Engineer: The target is a bacterial CoA-binding domain-containing protein.

Target sequence: MKVEGTPFSEDIEWILANCKRIAVFGASPKTDRPSYRIMQFLLEKAYEVIPIRPGVKEILGQRCYPNIQEVPGAIDLALIFRRSEEVPPLVEEAIEKGARAIWMQEGIASSEAFQRAKKGGLKAVMDRCIYKQLKARDG

Starting minibinder: NLSPAAKEFKRLIKEFYKKYVDDDQEYIENLFKNLEGEEKTVEKYLKKFKELIAKGDKNAMAKLLQDLFEEADKIRKAKENQ

Co-folded model of the target and the binder:
């Protein structure tokens, strides 16, 4: 059920229902970082998690790729843990890769990146925690 | 102690990470520990990295660094098996 008055509600619902292969920009191997904890949670929920980070072989047993173009196969969602001013070029990379959605995590918002994604036909969310949204849906 | 080439490369990698990856420098410190004594490798990758900086090719820079980390890990493992 859509919650009236909540920004991005339709895109959030679509993403949670339809995206299984998730590329994670700003992925960290450190256990105290939000990206690590969110990746762990997503793996526990049976999402396919693909960390994008040069210099680390794997995170949580998942092979890391230095950039999204090196990832074999299709990407559903680009989940972004990078500073807001650095997001627009990542959205361009996700569009080029054929991603269906972008999600800027809590504290990350770029109107430029959001508009570019929407113009390209992608579902888009900014300044929301995917963990909190999944918990709210599933209880 | 690091050679002049290694010091320059370490600085450039730290700048790349801070701008495009994150502020965590630990993995970069460990990289150069693994490359200790590997001056030819350091000089080869530094030259390539500087060429990519001039082109502004962030994705190729990230790929080159991934290759360097993998080569350094192979070097470390080879030394451990001696």
């Amino acid at each position: 059920m859509k919650v009236e008055g909540t920004p991005f509600s339709e895109d959030i619902e679509w993403i949670l229902a339809n995206c299984k292969r998730i590329a994670v920009f700003g992925a960290s191997p450190k256990t105290d970082r939000p990206s690590y904890r969110i990746m762990q949670f997503l793996l526990e929920k049976a999402y396919e998690v693909i960390p994008i980070r040069p210099g680390v072989k794997e995170i949580l047993g998942q092979r890391c790729y230095p950039n999204i173009q090196e990832v074999p196969g299709a990407i559903d969602l680009a989940l972004i843990f990078r500073r807001s001013e650095e997001v627009p070029p990542l959205v361009e990379e996700a569009i080029e890769k054929g991603a269906r959605a972008i999600w800027m995590q809590e504290g990350i918002a770029s109107s430029e990146a959001f508009q570019r994604a929407k113009k390209g036909g992608l579902k888009a969310v900014m300044d929301r925690c995917i963990y909190k949204q999944l918990k709210a849906r599933d209880g | 102690n690091l050679s002049p080439a290694a010091k320059e490369f370490k600085r450039l990698i730290k700048e790349f990470y801070k701008k495009y990856v994150d502020d965590d420098q630990e993995y970069i410190e460990n990289l150069f520990k693994n490359l200790e004594g590997e001056e030819k490798t350091v000089e080869k990758y530094l030259k390539k990295f500087k060429e990519l900086i001039a082109k502004g090719d962030k994705n190729a820079m990230a790929k080159l660094l991934q290759d360097l980390f993998e080569e350094a890990d192979k070097i470390r493992k080879a030394k451990e098996n001696q």

Analyst: Every structure and binding outcome here is computed, not measured.

Engineer: In the model, do the binder mutations K19E and E26K tighten or loosen the complex?

Analyst: They loosen the modelled complex, leaving no reliable pose. Binder Glu26 pairs with target Lys30, and binder Lys19 grazes target Glu86, so both reversals could bring like charges together.

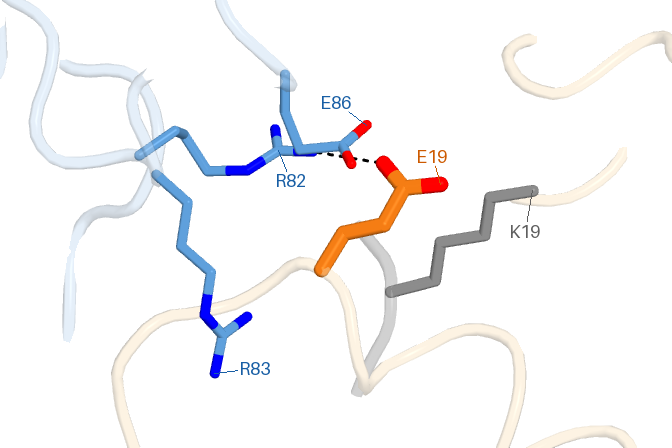
K19E near target Arg82, Arg83 and Glu86, with the old side chain gray, the new one orange and target residues blue. In every panel, a dashed line is a polar contact in that particular model; the text follows the consensus of the predictions, so the two can differ.

Engineer: Do D23N and D73P compromise predicted binding relative to the baseline?

Analyst: No, they roughly match it. Binder Asp23 only brushes target Arg83, and neither replacement holds a steady contact. Binder Asp73's salt bridge to target Lys57 goes, but binder Lys77 also stops crowding that positive charge, which may compensate.

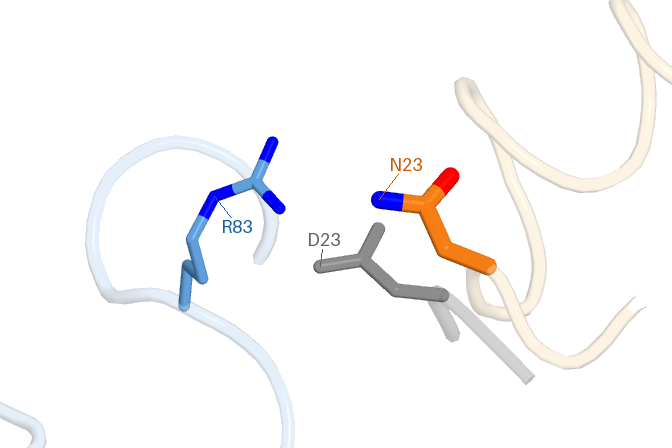
D23N beside target Arg83.

Engineer: I'm considering ordering A62V with F69Y. Is predicted binding better or worse?

Analyst: Far worse, with no dependable pose. Binder Ala62 nestles against target Pro54 and Pro66, and binder Phe69 lies on target Gly55. Both side chains grow, possibly crowding a close fit.

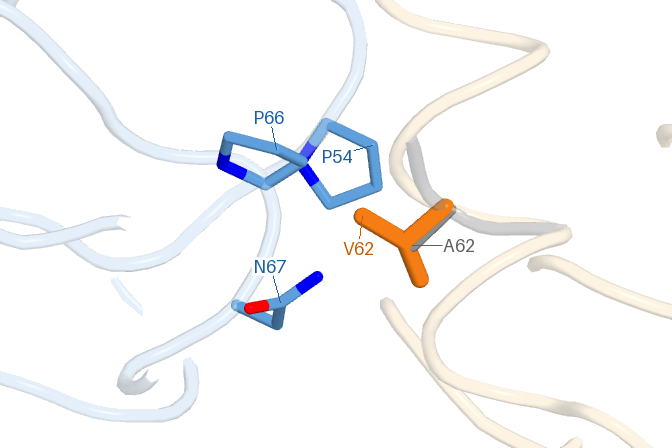
A62V overlaid on the earlier pose, with target Pro54, Pro66 and Asn67.

Engineer: Which way does predicted binding move with Y20E and Y27F?

Analyst: Sharply downward, and the placement becomes uncertain. Binder Tyr27 rests on target Pro29 and Val56, while binder Tyr20 skims target Arg82. One loses its hydroxyl and the other its ring, but these contacts don't explain so large a drop.

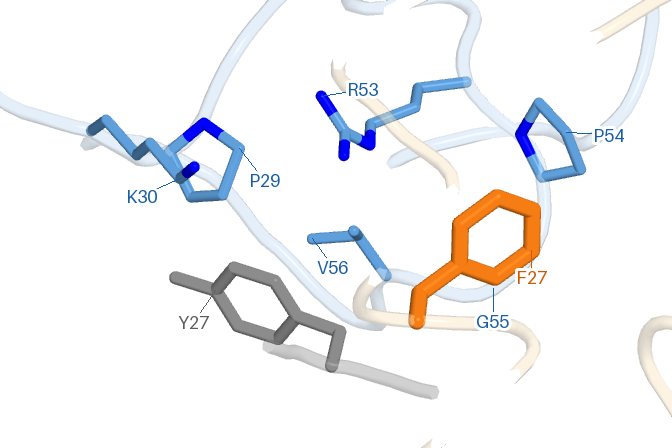
Y27F among target Pro29, Lys30 and Val56.

Engineer: Is it correct that A62I with F69L outperforms the baseline in the predictions?

Analyst: Incorrect; it falls far short and has no trustworthy pose. Isoleucine adds bulk beside target Pro54 and Pro66, while leucine removes the flat ring over target Gly55. Either could disturb the packing.

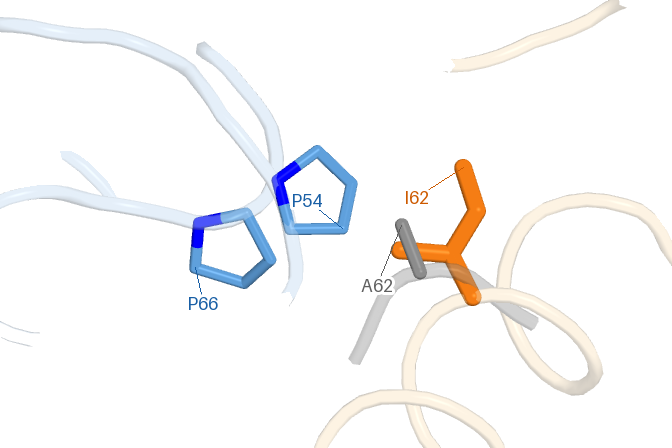
A62I beside target Pro54 and Pro66.

Engineer: Do F16Y and D22R tighten or loosen the modelled complex?

Analyst: They loosen it greatly, and no clear pose emerges. Binder Phe16 scarcely reaches target Pro54, but binder Asp22 forms a salt bridge with target Arg53. Arginine there plausibly turns attraction into repulsion.

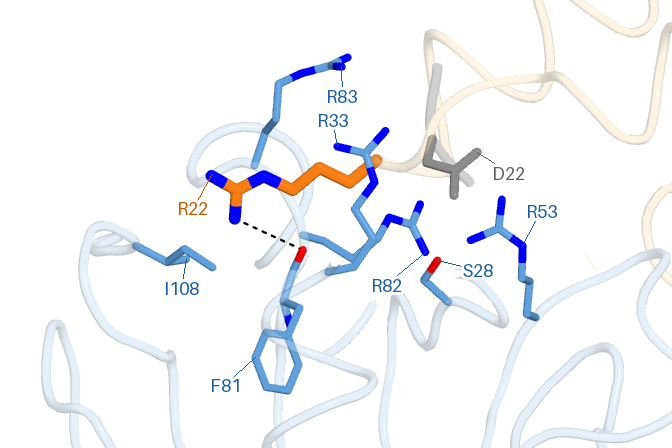
D22R near target Arg33, Arg53, Arg82 and Arg83.

Engineer: Do D22E and K63Y compromise predicted binding?

Analyst: Yes, severely, leaving the pose unresolved. Glutamate keeps the charge that pairs with target Arg53 but lengthens its reach. Tyrosine replaces binder Lys63's flexible, positive chain against target Pro66 and Glu70. The trial can't separate those effects.

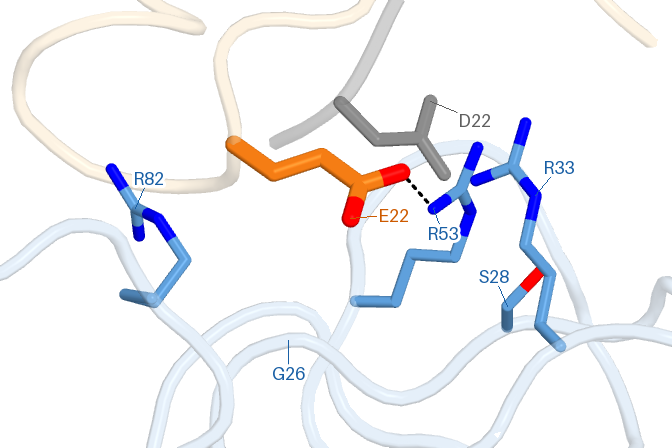
D22E near target Ser28, Arg33 and Arg53.

Engineer: Would a K19R and Q66H variant be expected to bind better or worse?

Analyst: Far better, so it becomes the baseline. Binder Arg19 gains a backbone hydrogen bond with target Arg82. Binder His66 keeps glutamine's hydrogen bond to the target Gly55 backbone and its packing on Pro66, and also reaches Pro54. A polar ring may suit this spot by bonding and packing at once, though either mutation could drive the gain.

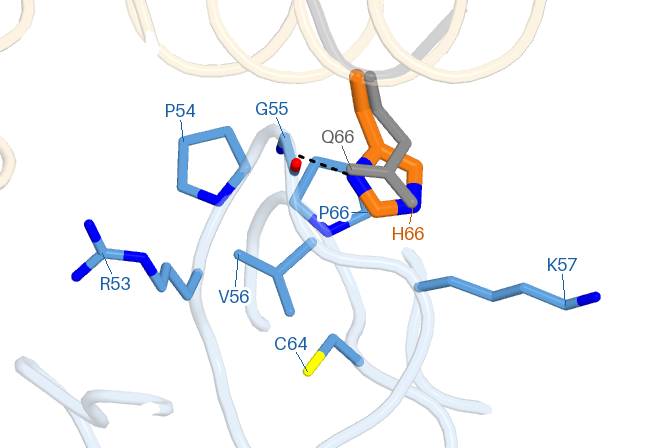
Q66H beside target Pro54, Gly55 and Pro66.

Engineer: What direction does predicted binding take with Y17F and D24R?

Analyst: Steeply downward. Binder Phe17 still touches target Pro54 but lacks tyrosine's hydroxyl for bonding to its backbone. Binder Arg24 gives up aspartate's salt bridge with target Lys30 and sits near the equally positive Arg53. Both changes look costly.

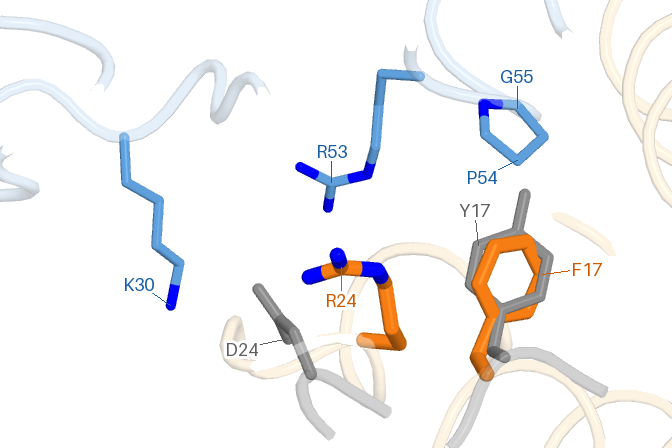
D24R and Y17F with target Lys30, Arg53 and Pro54.

Engineer: Is it right that D24R with H66N beats the baseline in the model?

Analyst: No, it does far worse, and the binder adopts a different pose. Its Arg24 leaves target Lys30 for Pro7 and Phe8, while its Asn66 leaves the target's Gly55 loop for Met126, Asp127 and Arg128. Losing the acid and the ring may weaken the original placement.

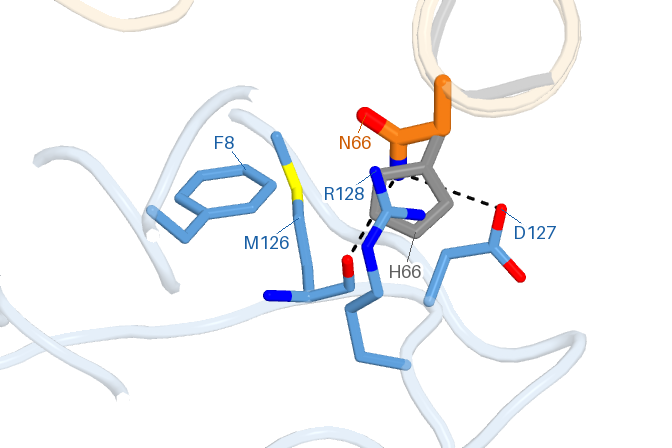
H66N with the old binder overlaid on the new pose, near target Met126, Asp127 and Arg128.

Engineer: Do V21I and Y27H tighten or loosen the computed complex?

Analyst: Neither; it's about unchanged, so the baseline stays. Binder Ile21 keeps valine's packing on target Arg53 and Pro54 but drops a backbone hydrogen bond with Arg82. Binder His27 trades packing on target Pro29 for a hydrogen bond to the Gly55 backbone. Gains and losses seem to cancel.

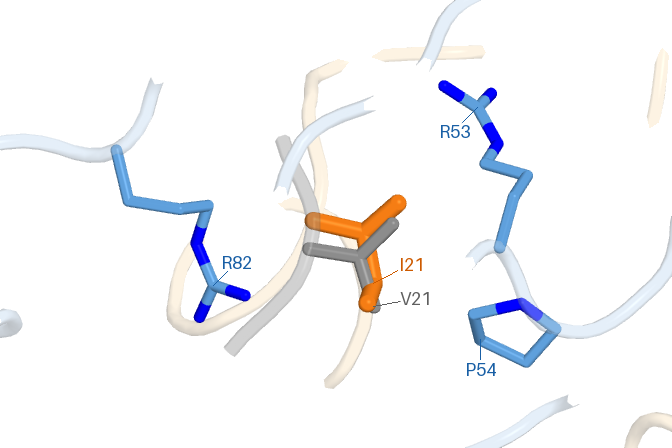
V21I beside target Arg53, Pro54 and Arg82.

Engineer: Do Y27G and F69E compromise modelled binding?

Analyst: Yes, heavily. Binder Gly27 has no side chain to lay on target Pro29. Binder Glu69 still meets target Gly55, but with a charged group replacing a nonpolar ring. New polar contacts elsewhere apparently don't make up for this.

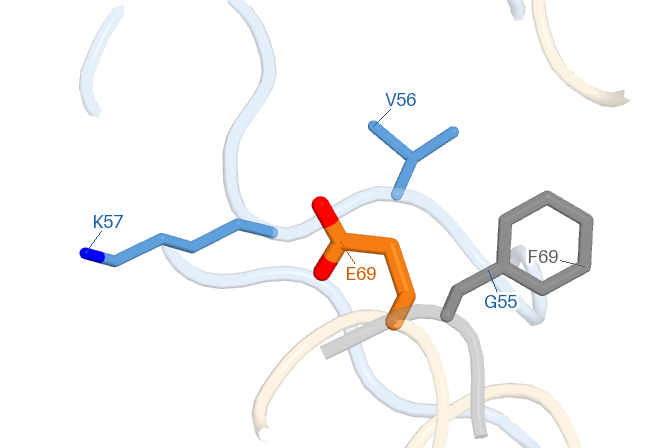
F69E near target Gly55, Val56 and Lys57.

Engineer: Suppose I order Y20E with H66W. Is it predicted to bind better or worse?

Analyst: Much worse, without a credible pose. In the baseline, binder Tyr20 makes a backbone hydrogen bond with target Arg82, and binder His66 fits against target Pro54, Gly55 and Pro66. Tryptophan may be too large there, although Y20E is also a suspect.

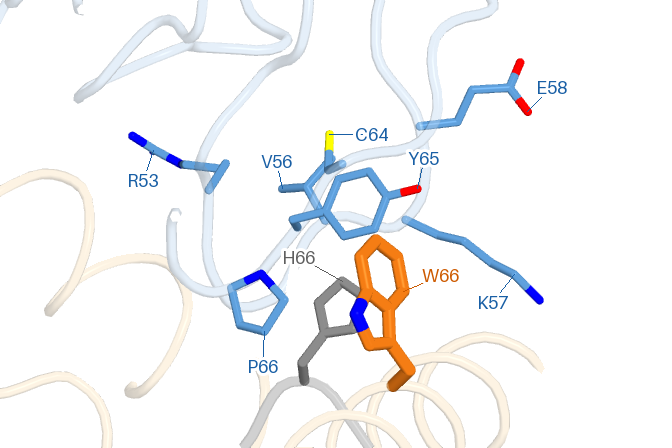
H66W among target Val56, Cys64, Tyr65 and Pro66.

Engineer: Which way do K18W and A62I shift predicted binding?

Analyst: Far downward. Binder Trp18 engages target Arg83 more than lysine does, and binder Ile62 still contacts target Pro54 and Pro66. However, binder Tyr17 loses its hold on target Pro54, and binder Asn59 its backbone bond with target Asn67. The added bulk may displace these neighbours.

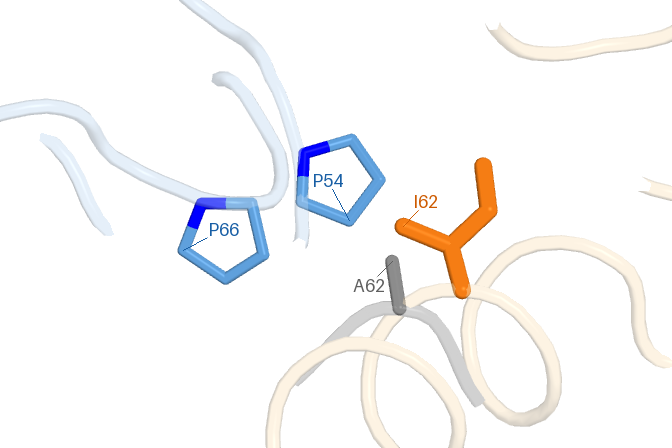
A62I against target Pro54 and Pro66.

Engineer: Is it correct that V21L with K58R outperforms the baseline computationally?

Analyst: Correct, and both carry forward. Binder Leu21 packs against target Phe81, Arg82 and Arg83, whereas valine lies on Arg53 and Pro54. That aromatic ring and the arginine stems plausibly welcome a longer nonpolar chain. Binder Arg58 pairs with target Glu86 instead of Glu93, and binder Arg19 also reaches that Glu86. Neither mutation is isolated.

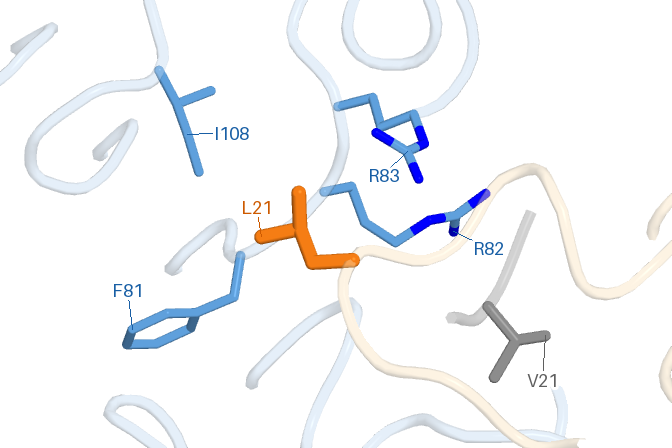
V21L with the old binder overlaid on the new pose, beside target Phe81, Arg82 and Arg83.

Engineer: Do H66S and F69M tighten or loosen the modelled complex?

Analyst: They loosen it considerably. Binder Ser66 and Met69 keep the contacts with target Gly55 and Pro66, so local contacts don't explain it. Farther off, binder Tyr20 loses target Arg53 and Arg83, hinting that the rings help seat the whole binder.

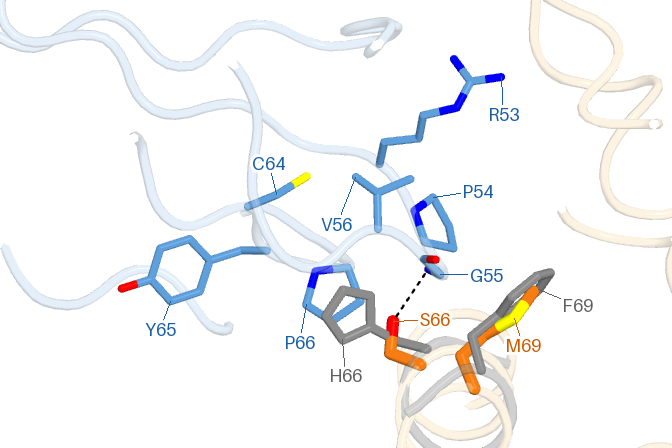
H66S and F69M around target Gly55 and Pro66.

Engineer: Do R19K and Y27H compromise predicted binding?

Analyst: No, they improve it and form the new baseline. The restored binder Lys19 only packs on target Glu86, giving up that salt bridge and the backbone bond with Arg82. Binder His27 again exchanges target Pro29 for the Gly55 backbone, and binder Asp22 switches from target Arg53 to Ser28 and Lys30. Y27H is part of an earlier neutral trial, so any benefit may depend on its surroundings.

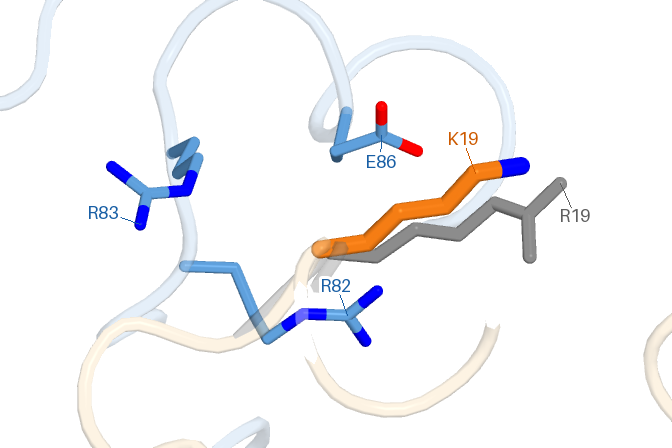
R19K near target Arg82, Arg83 and Glu86.

Engineer: If I order K18Q with F69T, should I expect better or worse binding?

Analyst: Worse, by the prediction. Binder Gln18 keeps the backbone bond with target Arg83, and binder Thr69 still touches target Gly55, perhaps covering it less well than a ring. Binder Asp24 also loses its salt bridge with target Lys30.

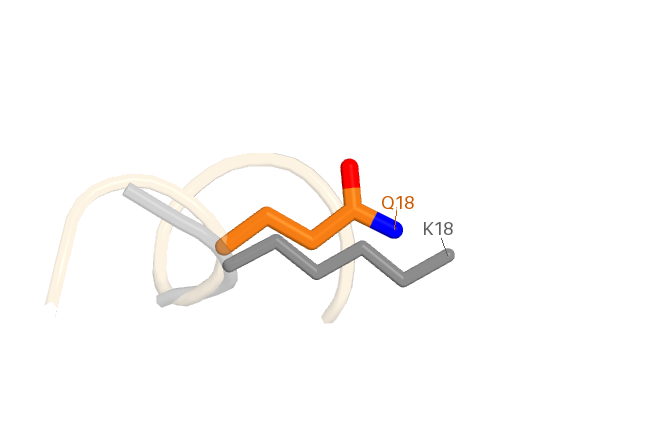
K18Q, with no target residue close enough to draw.

Engineer: What direction does predicted binding take with L21Y and K63R?

Analyst: Downward. Binder Arg63 stays on target Pro66 and gains a salt bridge with Glu70. But binder Tyr21 abandons target Phe81 and Arg83 for Pro54, which binder Phe16 and Tyr20 no longer touch. The larger ring may be displacing useful packing.

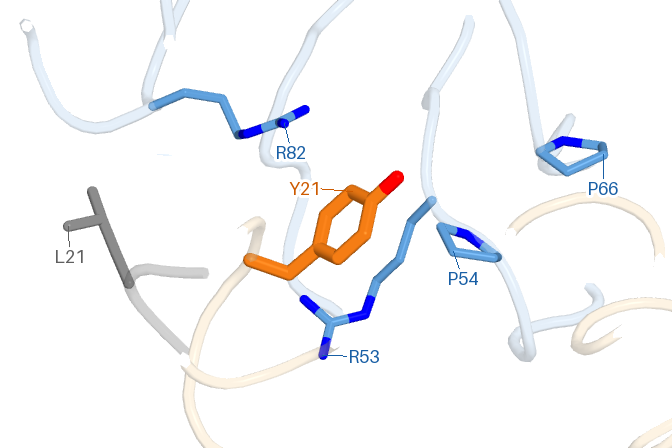
L21Y with the old binder overlaid on the new pose, near target Pro54 and Arg82.

Engineer: Which design is best overall?

Analyst: The one carrying V21L, Y27H, K58R and Q66H. It has a confident modelled interface and is predicted to bind far better than the start.

Final sequence: NLSPAAKEFKRLIKEFYKKYLDDDQEHIENLFKNLEGEEKTVEKYLKKFKELIAKGDRNAMAKLLHDLFEEADKIRKAKENQ

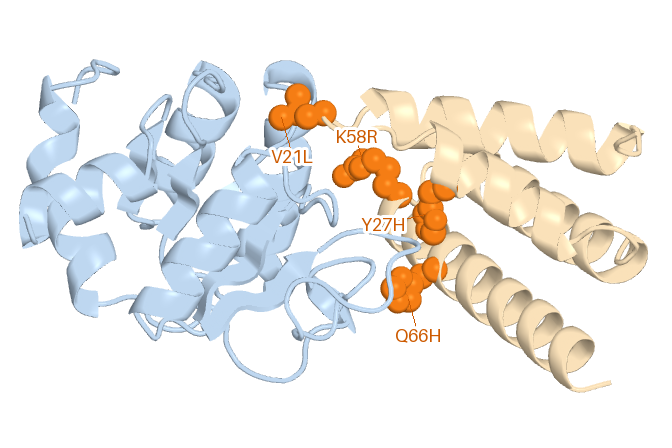
The final complex, with the target pale blue, the binder pale orange and side chains that differ from the start as orange spheres.

Engineer: What does this target want from a binder?

Analyst: The predictions favor close packing and backbone hydrogen bonds around target Pro54, Gly55 and Pro66. On the binder, that means Tyr17 with its hydroxyl, a small Ala62, polar rings in His27 and His66, and an aromatic Phe69. Binder Tyr20 covers target Pro54 and Arg82, while the aliphatic Leu21 fits against target Phe81, Arg82 and Arg83.

They also favor matched charges: binder Asp22 and Asp24 facing target Lys30 and nearby arginines, and binder Lys19, Arg58 and Lys63 near target Glu86, Glu93 and Glu70, respectively.

They disfavor arginine at binder positions 22 and 24, glutamate at 20, extra bulk at 62, tyrosine at 21, and replacing His66 or Phe69. Since every trial pairs mutations, these individual preferences remain inferences.